# A minibinder against a serine hydrolase family protein

Target, a serine hydrolase family protein: MQAPVIVLPGIGGSGIEHWQTHWEAQDPSMKRFAPASWDEPELEQWIVALDEAVAEAGAPPLLVAHSLACLLVAHWAERTAQKPRGAFLVSVPDADGEVFPPQAASFRDPPMHPLGFPALIVASTDDPYGTLDHATSCAIAWSAGLVVAGALGHINGASRLGHWPQGMALFSAFRSGAGG

Starting binder, 65 residues: MVKVKVKVIAFKKGKLYELPVTIYVDDDDEVSFEARYGENDISLSKKNLPIRIDDEELKLLGLLN

Backbone model:
């Protein structure tokens, strides 16, 4: 039995070049959540959108989050009455970092305690939005696994990953463990 | 078959351990793992992520005394 998959893009949404978009094109069972605004993200509105997507899934879902959505998952985990099957967290941004977008200010100060469900952080060594040290701190605080995928920038459309075979293998491995 | 190499970060007893891991995904999406560590070149087969490393495995890898 495969858990439903909810795709959680970060600020700006994931455009046509993004690995998340490629994954959705190959697997129509993956559903992107629908926050009120991709470009003016507000935490409370994004939490509502995630709650709605989880309710529509009909079973505890796997969450596939990129960037800002990783912080969404941390905030949401503290407030949710339902548990997802697990969370695949790609390129966790540092909310205190120099390049953190000011329009995402409501996502600052994510809870730094165990998420309460299986999670895997996938980090890039040269991510301008978050260091490996920051990703490690999140992994410890959230009780998440951590893998280093290489020097892949922010692991976004600019990373030119296409379907990202490495990431799909990582997700398959994570899904196998969360489903077991 | 897809073969990918990553580093898995394991946190145990206040210390971090970096494990180079090769992930194999076959044509039926069956997943397997091998972890190998430097001069102690010991293969650890695991079936899922995140990889959980016990004290005996850390000793075999030369990472605990």
């Amino acid at each position: 039995m495969q858990a439903p998959v909810i795709v959680l893009p970060g600020i700006g949404g994931s455009g046509i070049e993004h690995w998340q978009t490629h994954w959705e094109a190959q697997d129509p069972s993956m559903k992107r959540f629908a926050p009120a605004s991709w470009d003016e993200p507000e935490l409370e509105q994004w939490i509502v959108a995630l709650d709605e997507a989880v309710a529509e899934a009909g079973a505890p879902p796997l969450l596939v989050a990129h960037s800002l959505a990783c912080l969404l998952v941390a905030h949401w985990a503290e407030r949710t009455a339902q548990k997802p099957r697990g969370a695949f967290l790609v390129s966790v941004p540092d909310a205190d970092g120099e390049v953190f977008p000011p329009q995402a200010a409501s996502f600052r100060d994510p809870p730094m305690h165990p998420l309460g469900f299986p999670a895997l952080i996938v980090a890039s060594t040269d991510d301008p939005y978050g260091t490996l040290d920051h990703a490690t701190s999140c992994a410890i605080a959230w009780s998440a696994g951590l893998v280093v995928a290489g020097a892949l920038g922010h692991i976004n459309g600019a990373s030119r990953l296409g379907h990202w075979p490495q990431g799909m293998a990582l997700f398959s491995a994570f899904r196998s463990g969360a489903g077991g | 078959m897809v073969k990918v190499k990553v580093k898995v970060i394991a946190f145990k007893k206040g210390k971090l351990y970096e494990l180079p891991v090769t992930i194999y995904v076959d044509d039926d999406d069956e997943v397997s793992f091998e972890a190998r560590y430097g001069e102690n070149d010991i293969s650890l087969s695991k079936k899922n992520l995140p990889i959980r490393i016990d004290d005996e495995e850390l000793k075999l890898l030369g990472l605990l005394n």

The site combined an exposed strand edge, target G145 to V148, with a neighbouring helix running from about P165 to G177. In the starting complex, binder strand 1 paired with that edge through backbone hydrogen bonds, K7 to target V148 and I9 to target L146. Binder V4, V6, I23, V25, V31 and F33 lay along the helix, while the loop residue L49 reached target L120 and A173. To one side, binder F11 and L16 met target I140 and T136.

All structures and binding effects here were computed, not measured.

## The helix face and the strand edge

Trial 1 made V4S in binder strand 1, where the valine had rested against target Q166 and A169. If tested, it would be expected to come out behind the starting design. The variant could not be placed reliably on the target, so its contacts were unknown. Serine is smaller and more polar than valine and less inclined to form a strand, which may have weakened both the contact and the sheet.

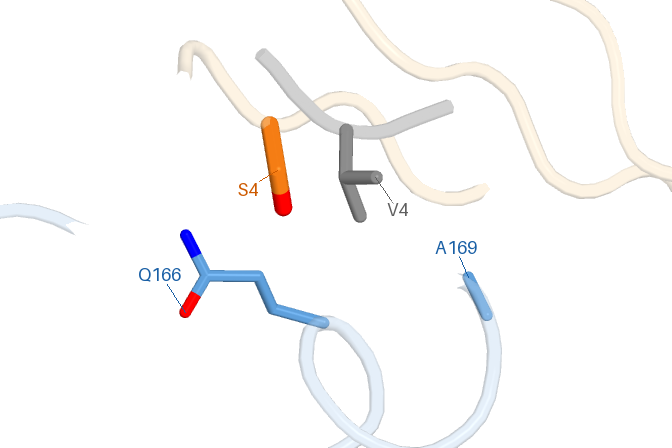
V4S beside target Q166 and A169, with the old side chain in gray, the new one in orange and target residues in blue. Each close-up shows one of several predicted models, with close polar atoms joined by dashes; the description keeps to bonds found in a majority of the models.

Trial 2 made F33I/L49W. Binder F33, in strand 3, had lain against target A173, and L49 against L120 and A173. The takeaway was a large improvement in predicted binding, and both mutations were carried forward. I33 only grazed A173, W49 leaned on it, and binder N48 gained a backbone hydrogen bond to target G177. The broad indole may have covered this nonpolar patch better, with the smaller isoleucine making room, but the trial could not divide the credit.

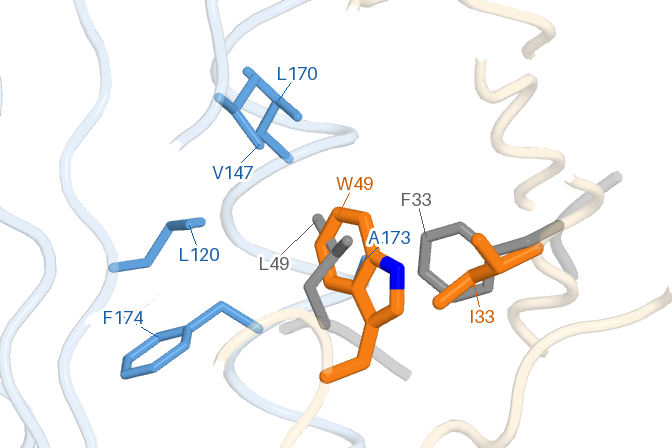
F33I/L49W with target L120, V147, L170, A173 and F174.

Trial 3 made V6F in strand 1, at a valine that sat against target V147, Q166 and L170. Modelled binding went down relative to the best design so far. F6 kept those neighbours and also reached A149, so the wider contact brought no benefit. The ring was probably too bulky for the space between the target's strand and helix.

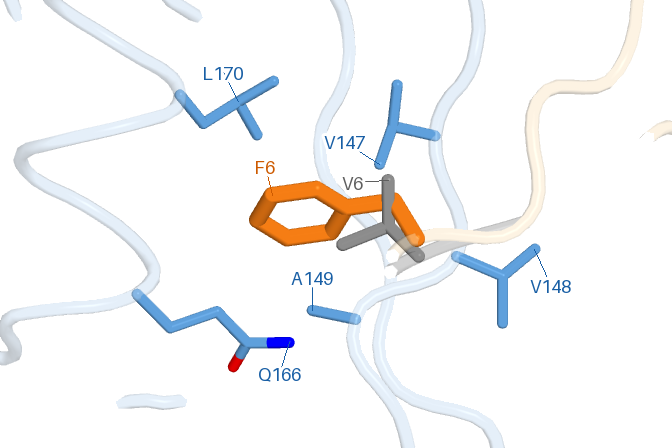
V6F among target V147, V148, A149, Q166 and L170.

Trial 4 made V8D/F11L, both in strand 1. Binder V8 had lightly brushed target L146 and V147, and F11 had rested on I140. Modelling suggested that the pair loosened binding greatly, and it gave no dependable pose. A charge beside the nonpolar strand edge could have been costly, as could the loss of the aromatic ring, and the two effects were not separated.

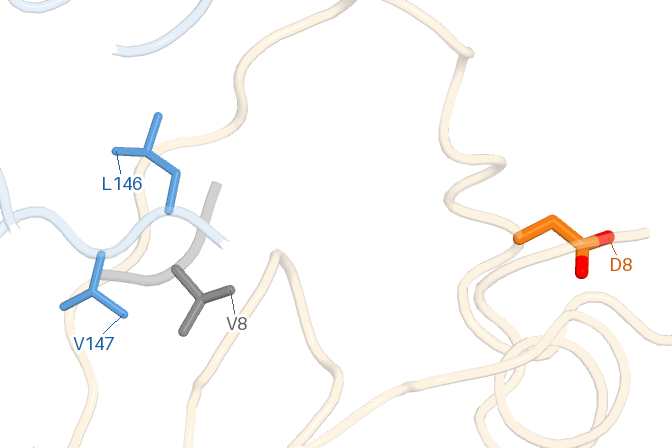
V8D near target L146 and V147, with the variant laid onto the earlier design's pose.

## Strand 4 and the loop

Trial 5 made S43D in binder strand 4, where the serine had no lasting contact with the target. The variant's predicted grip was tighter than before, and S43D joined the best design so far. D43 made no lasting contact either. Elsewhere, binder P50 settled against target S143 and A144, while the L16 contact with T136, the I23 contact with L170 and the N48 hydrogen bond to G177 were lost. The effect was presumably indirect, perhaps through the seating of the loop, but the contacts did not establish a cause.

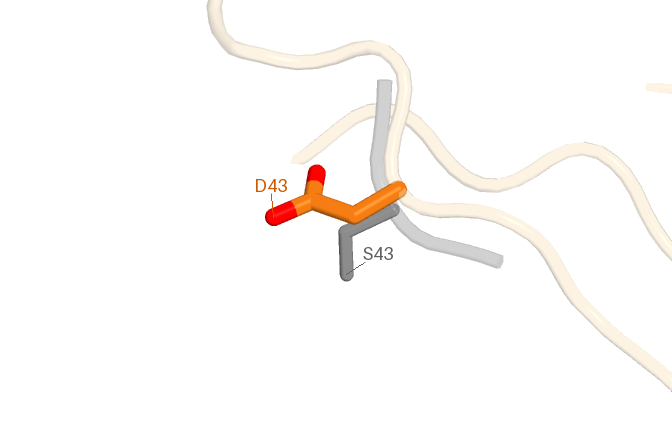
S43D, with no target residue close enough to be drawn.

Trial 6 made W49Y. In the best design so far, this tryptophan nestled against target L120, G145, V147 and F174. Introducing tyrosine sharply decreased the predicted affinity. Y49 lay against P118 instead, and binder P50 moved from S143 and A144 to F174. Binder R52 gained a hydrogen bond to the S143 backbone and I23 regained L170, while V25 lost S172. The smaller, more polar ring apparently could not fill the tryptophan's place, and the loop shifted.

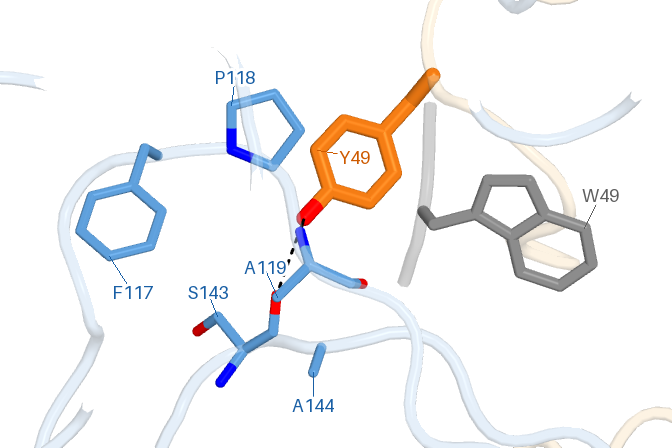
W49Y near target F117, P118, A119, S143 and A144, with the old binder laid onto the new pose.

## The paired strand

Trial 7 made K7W, at the binder residue whose backbone was hydrogen-bonded to target V148. In a test, it would be expected to finish level with the best design so far, and it was not adopted. W7 retained the bond. This position seemed to act through its main chain, so a very different side chain could be tolerated without adding anything.

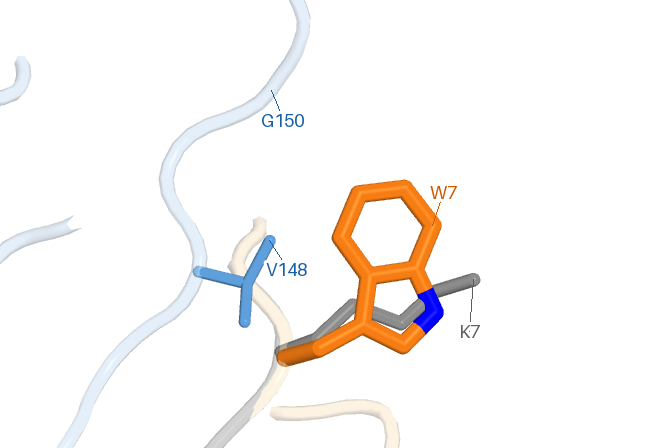
K7W beside target V148 and G150.

Trial 8 made V8M, replacing the valine that skimmed target L146 and V147. The result was a severe deterioration in computed binding. M8 pressed against V147, and binder W49 lost its own contact with that residue. Binder L16 gained contact with T136, and I23 with A169 and L170. The longer side chain may have crowded the tryptophan, and methionine also lacks the beta branching that helps valine support a strand.

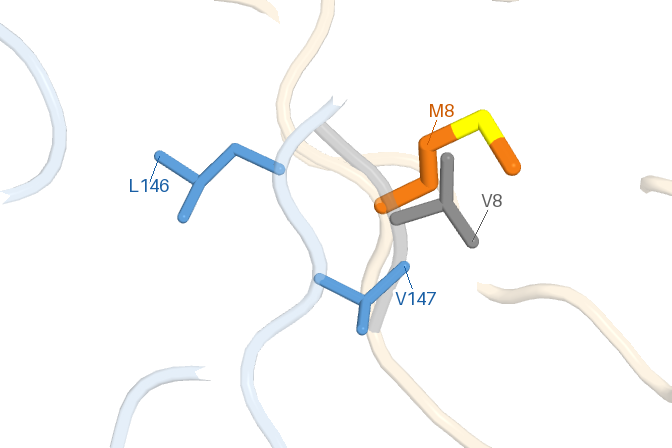
V8M against target L146 and V147.

## The helix and the rim of the site

Trial 9 made V25A in binder strand 2, where the valine covered target A169 and S172. Predicted binding fell. A25 still touched A169 but no longer reached S172, and a new salt bridge between binder D29 and target R175 did not make up the difference. Small target residues leave a low, flat helix surface, which probably needed the valine's extra bulk to stay covered.

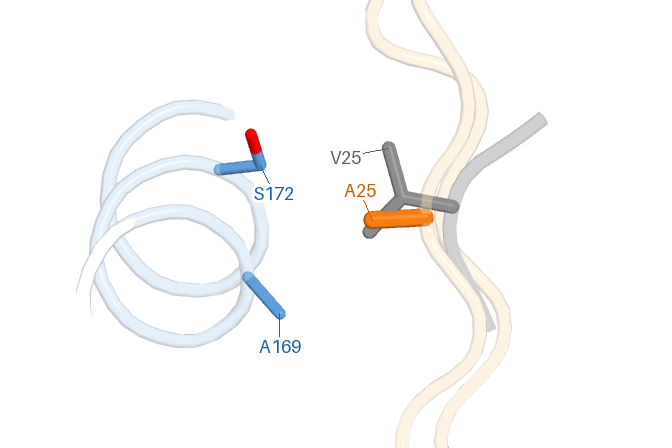
V25A facing target A169 and S172.

Trial 10 made K7Y/L16G. Binder K7 had paired with target V148 through its backbone, and L16, in strand 2, had only a glancing contact with T136. The modelled complex indicated looser binding than for the best design so far. Y7 preserved the hydrogen bond, while G16 had no consistent target contact. Since position 7 had accepted tryptophan, a flexible glycine within the sheet was the likelier cause, although neither mutation was tried alone.

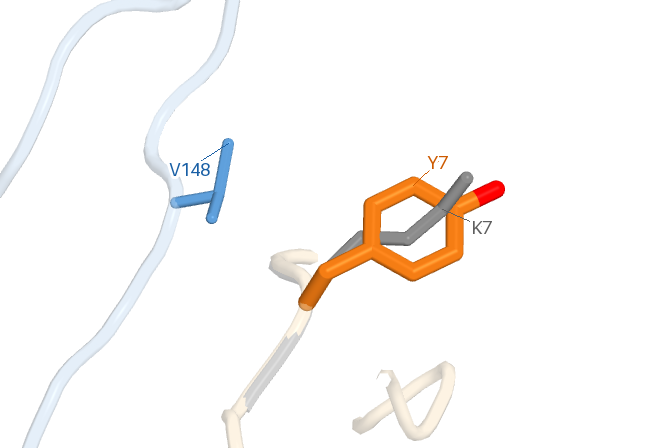
K7Y beside target V148.

Trial 11 made V4L/D29I. Binder V4 had sat on target Q166 and A169, and D29, in strand 3, had just reached Q2 and S172. This variant's computed hold on the target was much looser than before. L4 touched Q166 and L170, binder V6 lost Q166, and I29 had no stable target contact, while L16 picked up I140. Leucine may have fitted the helix less neatly, or removing the acid may have hurt at the exposed rim.

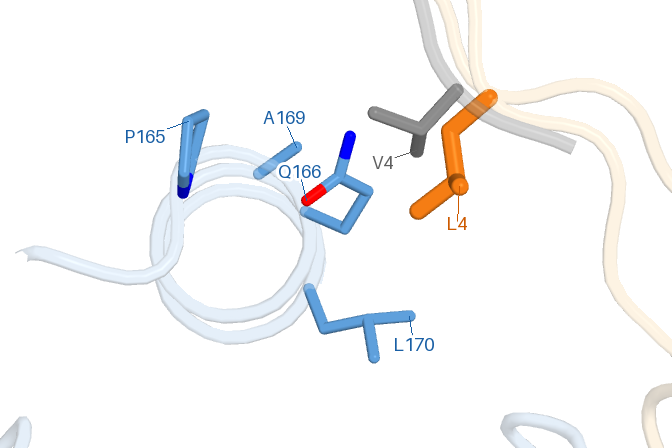
V4L with target P165, Q166, A169 and L170.

## The loop at the end of the helix

Trial 12 made N48L in the binder loop, where the asparagine was in faint contact with target G177. The substitution greatly reduced the expected affinity. L48 touched G177 just as faintly, and binder I23 gained contact with A169, so the contacts did not explain the loss. Asparagine readily adopts turn conformations that leucine disfavors, and it may have helped shape the loop that presented W49.

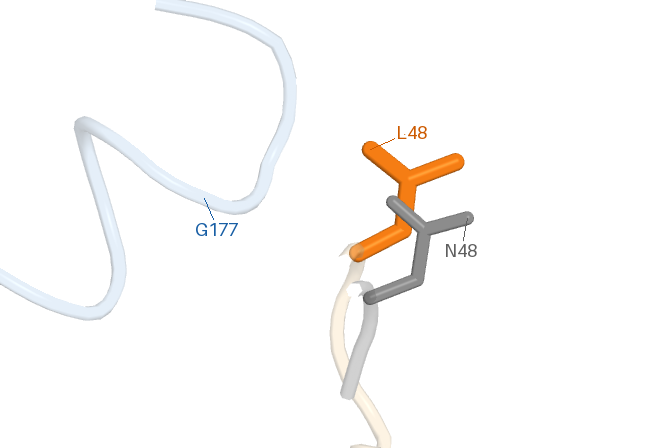
N48L next to target G177.

Trial 13 made K7V/W49S, changing the binder residue paired with target V148 and the tryptophan lodged against L120, G145, V147 and F174. If tested, the pair would be expected to fall far behind the best design so far. V7 kept the backbone bond, but S49 had no persistent contact. Binder P50 again left S143 and A144 for F174, and I23 gained A169 and L170. The mutations were not separated, but the resemblance to W49Y pointed to the missing indole.

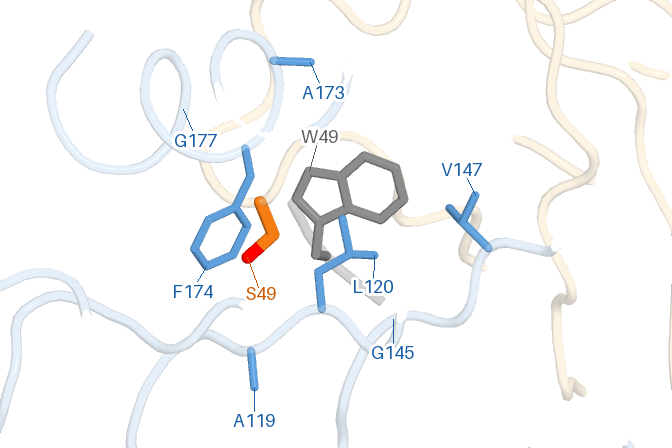
W49S with target A119, L120, G145, V147, A173, F174 and G177.

## Strand 1 beside target V147

Trial 14 made V6A, at the binder valine set against target V147, Q166 and L170. The takeaway was improved predicted binding, and the mutation was kept. A6 made only light contact with those residues and V148. The backbone of binder K5 gained a hydrogen bond to Q166, and I23 traded A173 for A169 and L170. Taken with V6F, this suggested a tight space where a smaller side chain let the sheet settle closer to the helix.

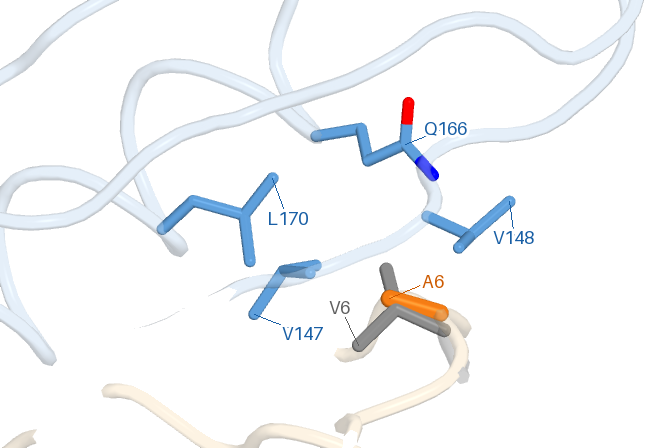
V6A among target V147, V148, Q166 and L170.

Trial 15 made V8T, again at the binder valine that brushed target L146 and V147. Predicted binding dropped steeply, and the variant's position on the target was uncertain. Threonine keeps valine's branched shape but replaces a methyl with a hydroxyl. Together with the methionine and aspartate variants, this suggested that position 8 needed to be both compact and nonpolar.

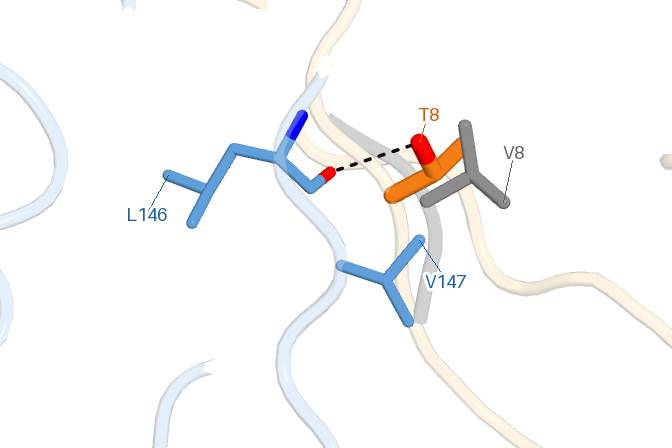
V8T beside target L146 and V147.

## The whole interface

The best design overall carried V6A/F33I/S43D/L49W. It was predicted to bind far better than the starting binder, and its interface was modelled with confidence.

Final binder: MVKVKAKVIAFKKGKLYELPVTIYVDDDDEVSIEARYGENDIDLSKKNWPIRIDDEELKLLGLLN

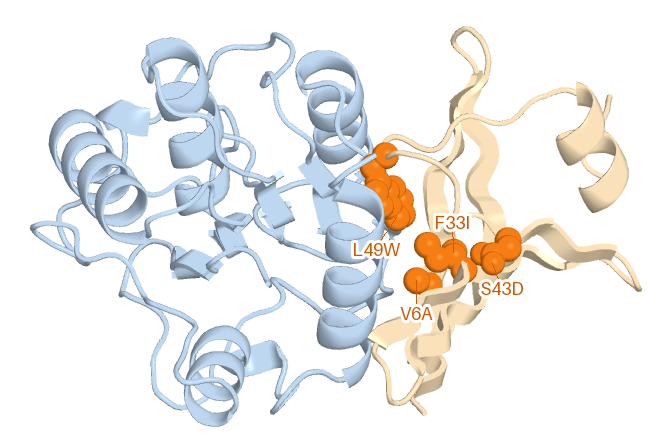
The final complex, with the target in pale blue, the binder in pale orange and the side chains that differ from the start as orange spheres.

The predictions favored a binder sheet that paired with the target's strand edge and covered the adjacent helix. Binder positions 7 and 9 supplied the backbone bonds to target V148 and L146, with I9 adding side-chain contact and position 7 accepting either lysine or tryptophan. Position 8 did best as valine despite its light contact, and position 6 as alanine. Along the helix, branched nonpolar residues at binder 4, 23, 25, 31 and 33 covered the face from target Q166 to S176, though only 4 and 25 were varied alone.

In the loop, the predictions favored tryptophan at 49 against target L120, G145, V147 and F174, with asparagine before it. P50 lay on target S143 and A144, and aspartate at binder 43 helped without any steady contact. The changes to avoid were bulk at 6, length or polarity at 8, smaller side chains at 4, 25 or 49, and leucine at 48.